Editing a nanobody against a regulator of ribonuclease activity B domain

The nanobody covers a helix and the neighboring strands of a regulator of ribonuclease activity B domain-containing protein from Alteromonadales, a surface where charged side chains surround a hydrophobic patch. All structures and binding effects described here are computed predictions, not measurements.

Target: MQYPNDENGQVLQSMFERGVNLNREYEIDFFHLFNDEESAVKMAYEVDHSYENIKVKIYTNDVSKGFDVYVSVNMAPTHENITHVEVTFADIATKYGGKSDGWGFESEYNKPLKQDK

Starting nanobody: QVQLQESGGGSVQAGGSLKLSCAASGRDLYIISYGWFRQAPGQDREFVATIYRSGSTDYADSVKGRFTISRDNAKNTGYLQMNSLKPEDTAVYYCAAFVRDEDQGGYYELYWGQGTQVTVSS

The predicted pose of the binder on its target:
């Protein structure tokens, strides 16, 4: 099975090669980094208000002293689904001064990945 | 299980005042923020006000100078004092809060109240 030759495609190809079943739904987490509490809360309110069937959590990061917004979506991890959702939430994060930081989900052969810059 | 219970809604004449309350119930709560939103018939839910743990606040332009958000951390309760009410303020008002249960890991989840009706007559 071939995937597009971008970052998401490379991650999906690697998961496929390790035997992850990509034809089922997973709870997929999308990560967003913020430097301040107020900006993280603003993103979380907009995401929760504007979208159904999602879960939003805010984590404190004691090392960076920042705030991480996790947005969780139940869907099949197709390249189209992942990329569409990633762009949608990255645009909202950017509006509030935050930054998209990857995505992941838990399976027998794979753990959620945090994508570094 | 965290629950938000709203109270203080009702009917009032234009120029009047109401005070909304949002009581959070649950064990060992830590509340990062309270927020108030409202939704009039046929419209999208709109932001009204937020108060953060630091005590800083944000208001929608349409309510600045008339509404005051506050919180009482000892009671796990947020408040919205609404003064100089206008017919345009008629809506269902929803409380929101980001809450951490101390028995869970270090994350906050968003909870919503059921909504309380505010009706402002001419």
């Amino acid at each position: 099975m071939q995937y597009p030759n971008d970052e998401n495609g490379q991650v999906l190809q690697s998961m496929f090669e390790r035997g992850v079943n990509l034809n089922r739904e997973y709870e997929i987490d999308f990560f967003h980094l913020f430097n301040d509490e107020e900006s993280a809360v603003k993103m979380a309110y907009e995401v929760d208000h504007s979208y159904e069937n999602i879960k939003v959590k805010i984590y404190t990061n004691d090392v960076s002293k920042g705030f991480d917004v996790y947005v969780s979506v139940n869907m099949a991890p197709t390249h189209e689904n992942i990329t569409h959702v990633e762009v949608t939430f990255a645009d909202i994060a950017t509006k509030y001064g935050g930054k998209s930081d990857g995505w992941g989900f838990e399976s027998e052969y794979n753990k959620p990945l945090k994508q570094d810059k | 299980q965290v629950q938000l219970q709203e109270s203080g809604g009702g009917s009032v004449q234009a120029g009047g005042s109401l005070k909304l309350s949002c009581a959070a119930s649950g064990r060992d709560l830590y509340i990062i923020s309270y927020g108030w939103f409202r939704q009039a018939p046929g419209q999208d839910r709109e932001f009204v006000a937020t108060i953060y743990r630091s005590g800083s606040t944000d208001y929608a332009d349409s309510v600045k100078g008339r509404f005051t958000i506050s919180r009482d951390n000892a009671k796990n309760t947020g408040y919205l004092q609404m003064n100089s009410l206008k017919p345009e303020d008629t809506a269902v008002y929803y409380c929101a809060a980001f809450v951490r249960d101390e028995d869970q890991g270090g994350y906050y989840e968003l909870y919503w109240g059921q909504g309380t009706q505010v009706t402002v007559s001419s």

Numbering is sequential along each chain, without an antibody scheme. The binder's CDR1 and CDR2 loops face the target helix around Glu37, Glu38, Val41 and Tyr45, while CDR3 reaches across to the strand carrying target Lys57 to Thr60. Each step edits the incumbent, the best binder so far, and is compared with it.

The first step, aspartate 101 to leucine, likely favors complex formation. Neither side chain at this CDR3 position makes steady contact with the target, and binder Trp112 stops resting against target Asp48, so the contacts do not explain the gain. The edit is kept.

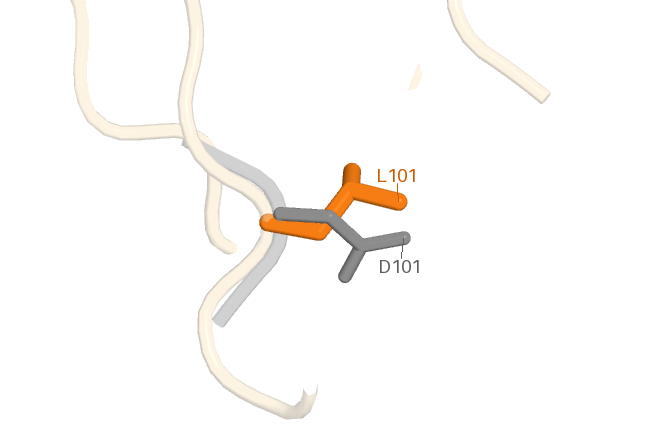
Aspartate 101 to leucine has no target residue near enough to draw; close-ups show old side chains in gray, new ones in orange and target residues in blue. The close-ups each come from a single predicted structure, whose polar contacts are dashed; the text goes by what most predictions agree on, which may be fewer bonds.

Consider glycine 35 to phenylalanine, alanine 97 to phenylalanine and tyrosine 108 to valine together. Predicted affinity falls sharply, and no reliable complex emerges. In the incumbent, Gly35 hydrogen-bonds through its backbone to target Tyr45, Tyr108 pairs with target Ile58, and Ala97 has no steady partner. Added bulk may crowd the binder, but no single edit can be blamed.

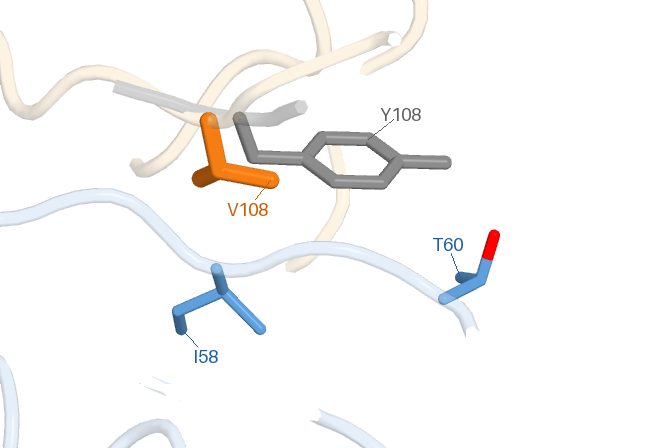
Tyrosine 108 to valine, with target Ile58 and Thr60.

Combining isoleucine 32 to arginine, serine 56 to tyrosine and tyrosine 108 to glutamate seems to hurt predicted binding badly. The binder's placement becomes uncertain. The original residues respectively touch target Glu37 and Val41, hydrogen-bond to target Glu38, and lie against target Ile58. Charges may be unwelcome beside that valine and isoleucine, though the effects cannot be separated.

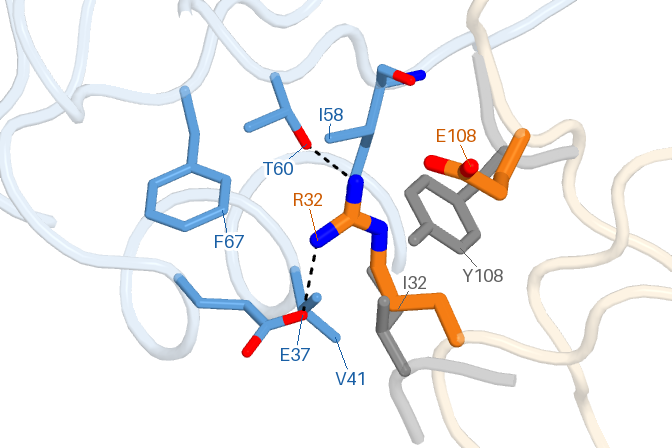
Isoleucine 32 to arginine and tyrosine 108 to glutamate, with target Glu37, Val41, Ile58, Thr60 and Phe67.

Glycine 106 to asparagine likely favors complex formation. The glycine only grazes the target strand, whereas asparagine hydrogen-bonds to target Thr60, both backbone to backbone and through its amide side chain. This plausibly fastens CDR3 to the strand's exposed polar groups. Although binder Ala96 loses touch with target Tyr45, the design becomes the incumbent.

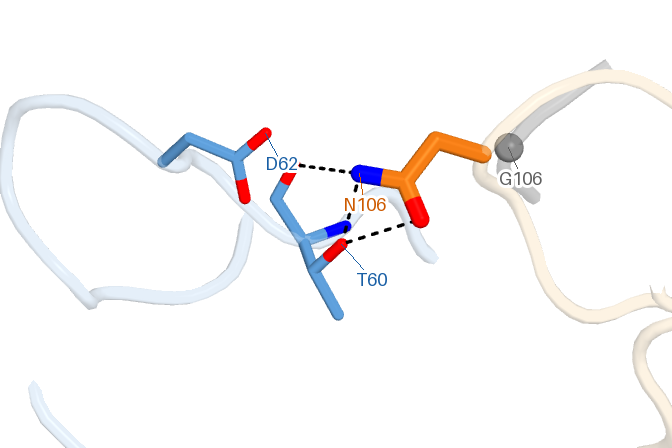
Glycine 106 to asparagine, with target Thr60 and Asp62.

Now take serine 33 to methionine, glycine 35 to phenylalanine and tyrosine 107 to tryptophan. Computed affinity is greatly lowered, with no dependable binding arrangement. Ser33 and Gly35 sit by target Tyr45, the serine hydrogen-bonding to it, and Tyr107 rests on target Lys57 and Tyr59. Phe35 has now appeared in two poor combinations, which makes it suspect without isolating it.

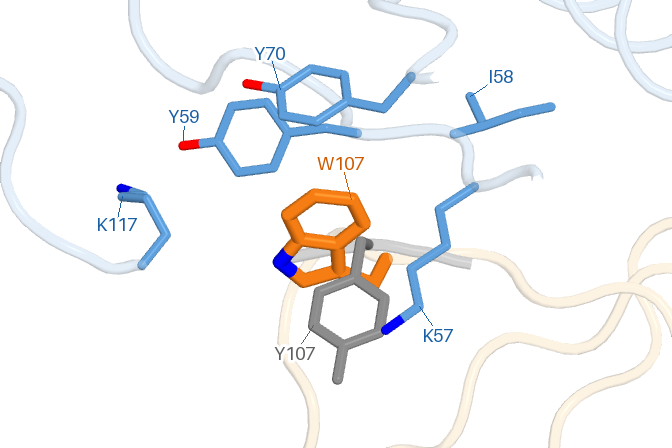
Tyrosine 107 to tryptophan, with target Lys57, Ile58, Tyr59, Tyr70 and Lys117.

Phenylalanine 98 to leucine seems not to matter for predicted binding. The ring occupies the hydrophobic patch of target Val41, Ala44, Tyr45, Val56 and Ile58, and leucine reaches all of these except Val56. A sizable nonpolar group apparently suffices. The incumbent keeps Phe98.

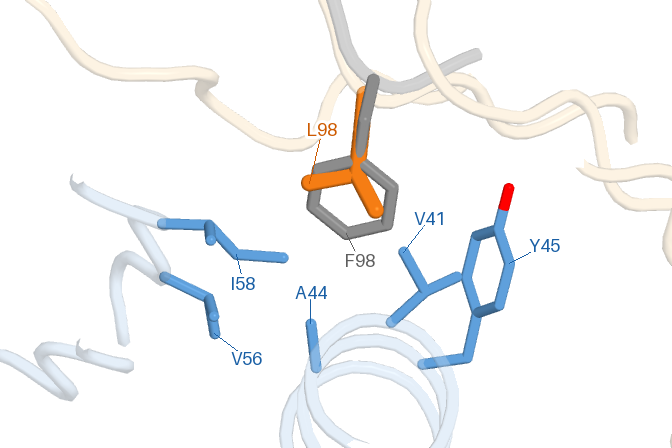
Phenylalanine 98 to leucine, with target Val41, Ala44, Tyr45, Val56 and Ile58.

Tyrosine 52 to phenylalanine with leucine 110 to isoleucine likely favors complex formation. Phe52 covers target Glu38, Val41 and Lys42 as the tyrosine did, suggesting that the hydroxyl is dispensable. Ile110 retains the leucine's contact with target Asp48 and also meets target Tyr45. Either edit could supply the gain, and both are carried forward.

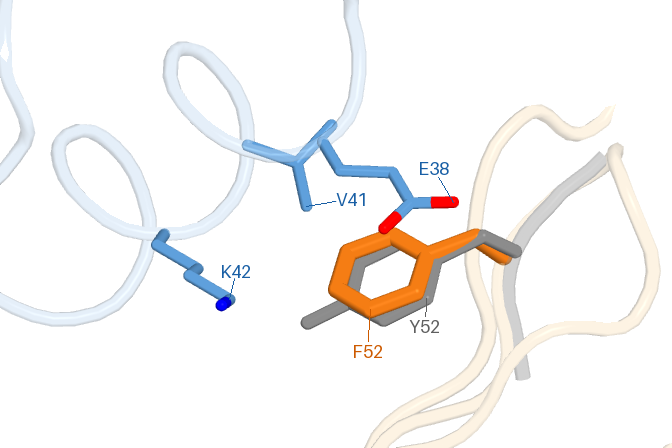
Tyrosine 52 to phenylalanine, with target Glu38, Val41 and Lys42.

Consider serine 33 to phenylalanine alone. Predicted affinity drops steeply, and the complex cannot be modelled with confidence. The serine nestles against target Tyr45, hydrogen-bonding through both backbone and side chain. A phenyl ring has no hydroxyl to offer and is probably too large for the space.

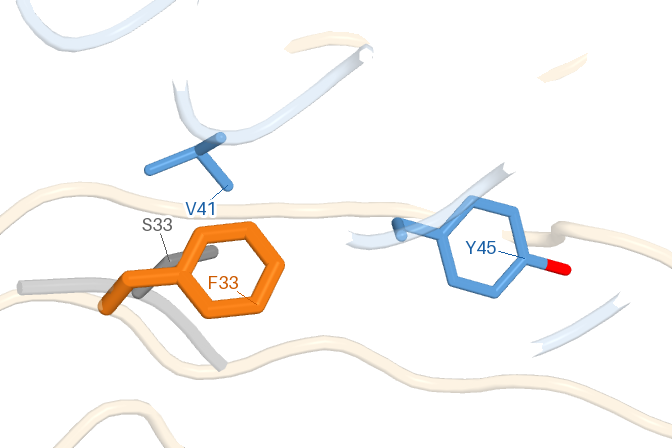
Serine 33 to phenylalanine, with target Val41 and Tyr45.

Glutamate 109 to aspartate seems to hurt modelled binding. Glutamate lies against target Lys57, and the shorter aspartate forms a salt bridge with it. Other contacts shift both ways, with binder Arg45 losing its backbone hydrogen bond to target His49. An exposed salt bridge competes with water and may not repay that rearrangement.

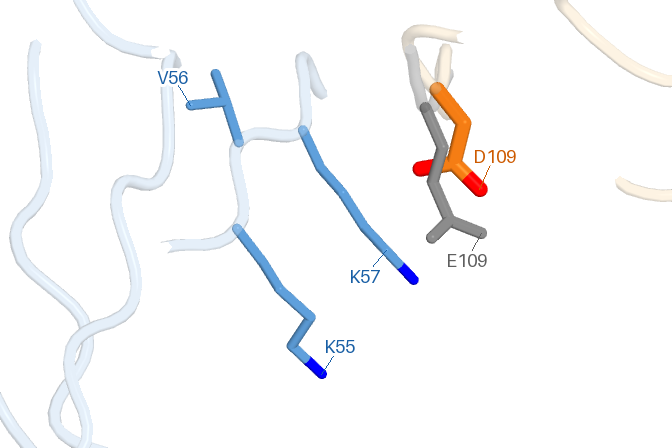
Glutamate 109 to aspartate, with target Lys55, Val56 and Lys57.

Aspartate 28 to glycine likely disfavors complex formation. Neither residue has a steady target partner, so any effect is presumably indirect. Glycine may loosen CDR1, consistent with nearby binder Ile32 losing contact with target Val41.

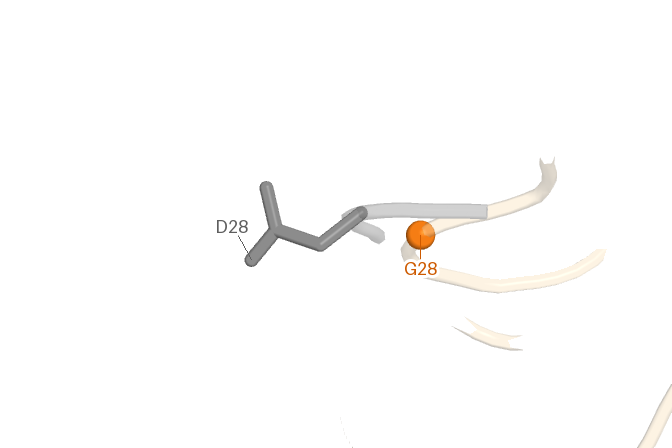
Aspartate 28 to glycine, with no target residue near enough to draw.

With tyrosine 34 to phenylalanine, predicted affinity is lowered. Both rings merely brush target Tyr45, so direct contacts offer no explanation. Elsewhere, binder Arg53 loses its salt bridge to target Glu37, among other shifts; the hydroxyl may help position the binder's loops.

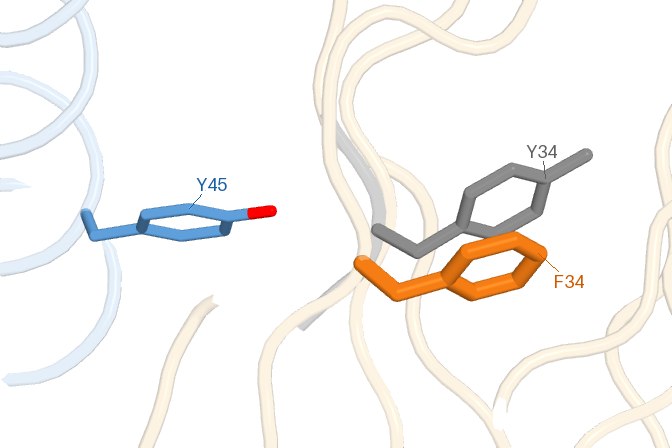
Tyrosine 34 to phenylalanine, with target Tyr45.

Phenylalanine 52 to serine seems very damaging to predicted binding. Serine gains a hydrogen bond to target Glu38 but no longer reaches target Val41 or Lys42, and the binder's Arg53 salt bridge disappears. Since tyrosine and phenylalanine both span this stretch of helix, the ring's broad coverage appears to be what counts.

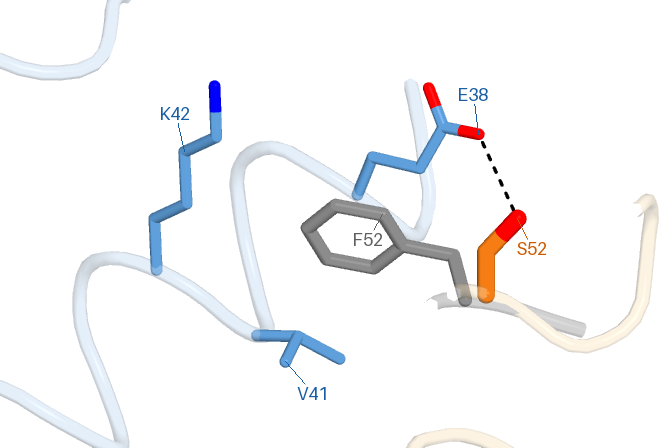
Phenylalanine 52 to serine, with target Glu38, Val41 and Lys42.

Isoleucine 32 to valine likely disfavors complex formation. One carbon shorter, valine still touches target Glu37 but falls short of target Val41. Binder Arg53 also parts from target Glu37, so a small loss of reach may unsettle the neighboring loop.

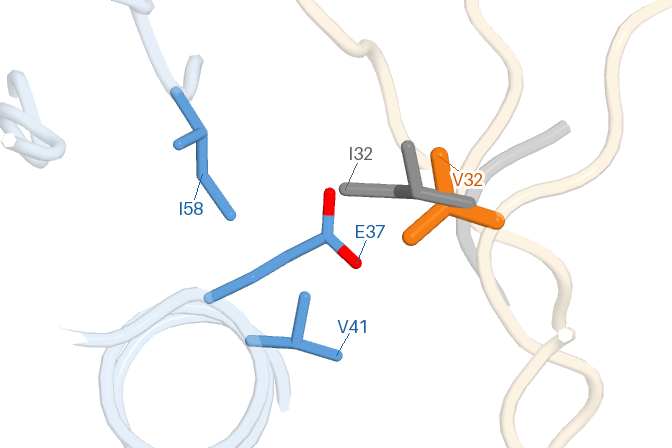
Isoleucine 32 to valine, with target Glu37, Val41 and Ile58.

Consider isoleucine 32 to tyrosine. Computed affinity is much lower. Tyrosine likewise keeps target Glu37 and loses Val41, while binder Ser33 and Thr50 sit less closely against target Tyr45 and the binder's Arg53 salt bridge breaks. With smaller and larger replacements both faring worse, the site appears to select for isoleucine's shape.

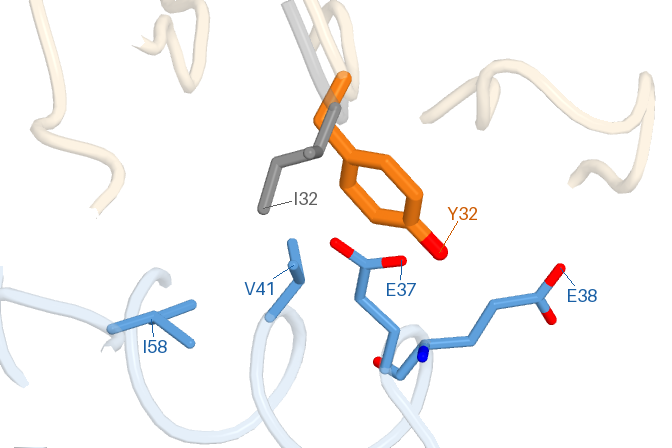
Isoleucine 32 to tyrosine, with target Glu37, Glu38, Val41 and Ile58.

Together, serine 56 to asparagine, glycine 105 to proline and tyrosine 107 to isoleucine seem to help predicted binding. Asn56 preserves the hydrogen bond to target Glu38 and adds close contact with it. Pro105 skims target Thr60 and may stiffen CDR3, while Ile107 takes over the tyrosine's place on target Lys57 and Tyr59. Binder Tyr108 gains a hydrogen bond to target Glu37, although binder Ile32 slips off target Val41. Credit belongs to the set, which enters the incumbent.

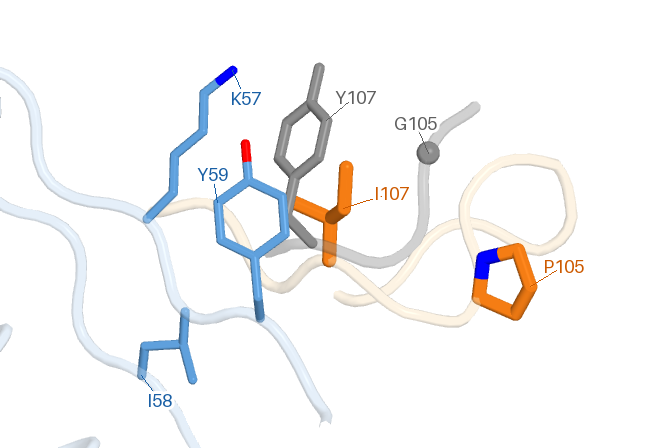
Tyrosine 107 to isoleucine and glycine 105 to proline, with target Lys57, Ile58 and Tyr59.

Serine 33 to glycine with tyrosine 34 to aspartate likely disfavors complex formation strongly. Gly33 keeps the backbone hydrogen bond to target Tyr45 but gives up the side-chain bond and close fit. Asp34, like the tyrosine, scarcely meets the target, yet replacing a ring with a charge could disturb the binder's fold. Either or both may be responsible.

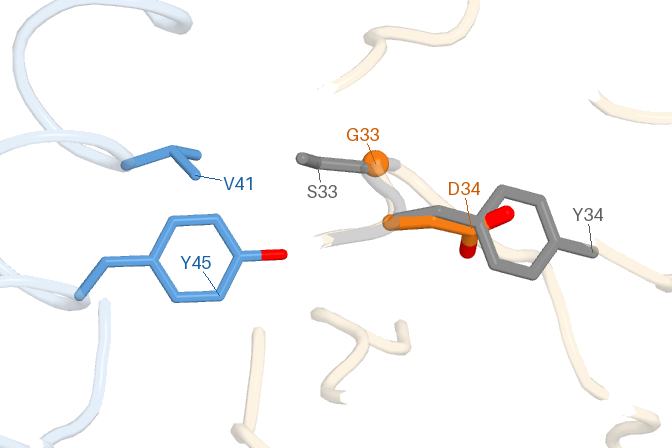
Serine 33 to glycine and tyrosine 34 to aspartate, with target Val41 and Tyr45.

For aspartate 58 to serine, predicted affinity is neither appreciably raised nor lowered. The aspartate only glances off target Lys42 in the incumbent, and serine has no steady partner, suggesting that this peripheral charge contributes little. Asp58 stays.

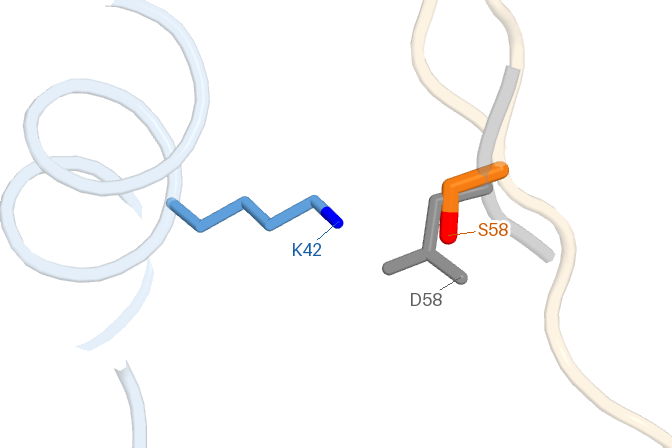
Aspartate 58 to serine, with target Lys42.

Threonine 50 to glutamine seems to hurt modelled binding severely. Threonine lightly touches target Tyr45, whereas glutamine presses against it. Binder Asp58 gains a salt bridge to target Lys42, but binder Arg53 loses its own to target Glu37. The longer polar side chain may crowd the interface.

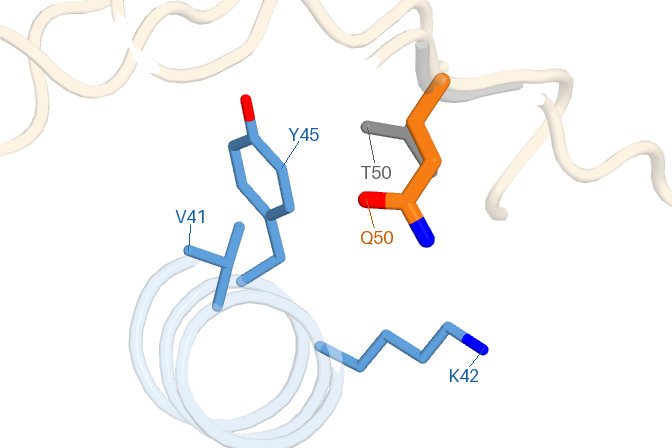
Threonine 50 to glutamine, with target Val41, Lys42 and Tyr45.

Tyrosine 108 to isoleucine likely disfavors complex formation. Isoleucine preserves the backbone pairing with target Ile58 and still touches it and target Glu37. However, it loses the hydrogen bond to Glu37 and the reach to target Thr60 and Phe67. The tyrosine probably suits this site because its ring and hydroxyl link the target's strands and helix.

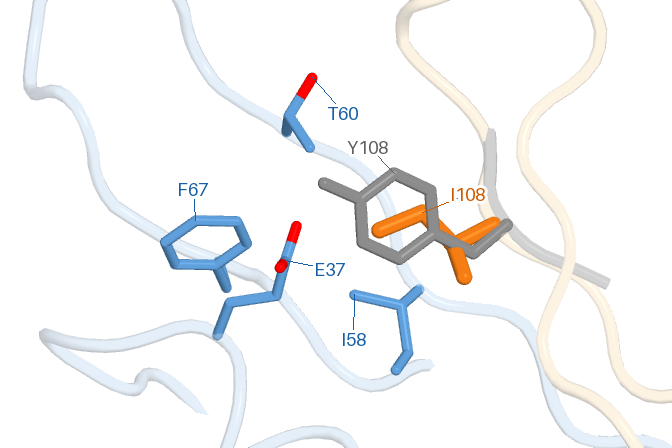
Tyrosine 108 to isoleucine, with target Glu37, Ile58, Thr60 and Phe67.

The best design overall carries Phe52, Asn56, Leu101, Pro105, Asn106, Ile107 and Ile110. It is predicted to bind far better than the starting nanobody, with a confidently modelled interface.

Final nanobody: QVQLQESGGGSVQAGGSLKLSCAASGRDLYIISYGWFRQAPGQDREFVATIFRSGNTDYADSVKGRFTISRDNAKNTGYLQMNSLKPEDTAVYYCAAFVRLEDQPNIYEIYWGQGTQVTVSS

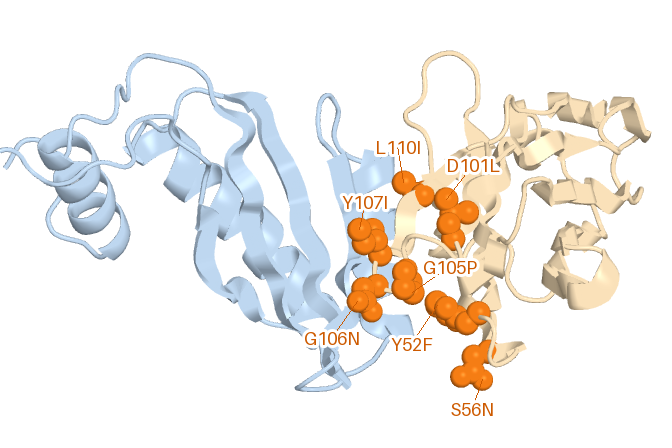
The final complex, with the target in pale blue, the binder in pale orange and side chains that differ from the start as orange spheres.

Along the target helix, the predictions favor small binder residues around target Tyr45: serine at 33, threonine at 50 and, less certainly, glycine at 35. They favor isoleucine at 32, an aromatic ring at 52 over target Val41 and Lys42, and phenylalanine or leucine at 98 in the hydrophobic patch. Binder Arg53 and Asn56 supply polar partners for target Glu37 and Glu38, while binder Ile110 and Trp112 meet target Asp48.

Along the target strand, they favor backbone pairing through binder positions 106 and 108, with asparagine bonding to target Thr60 and tyrosine reaching back to target Glu37. They also favor retaining binder Asp28, Tyr34 and Glu109. The changes to avoid are added bulk beside target Tyr45, loss of the rings at binder positions 52 and 108, and new polar contacts gained at the expense of the existing fit.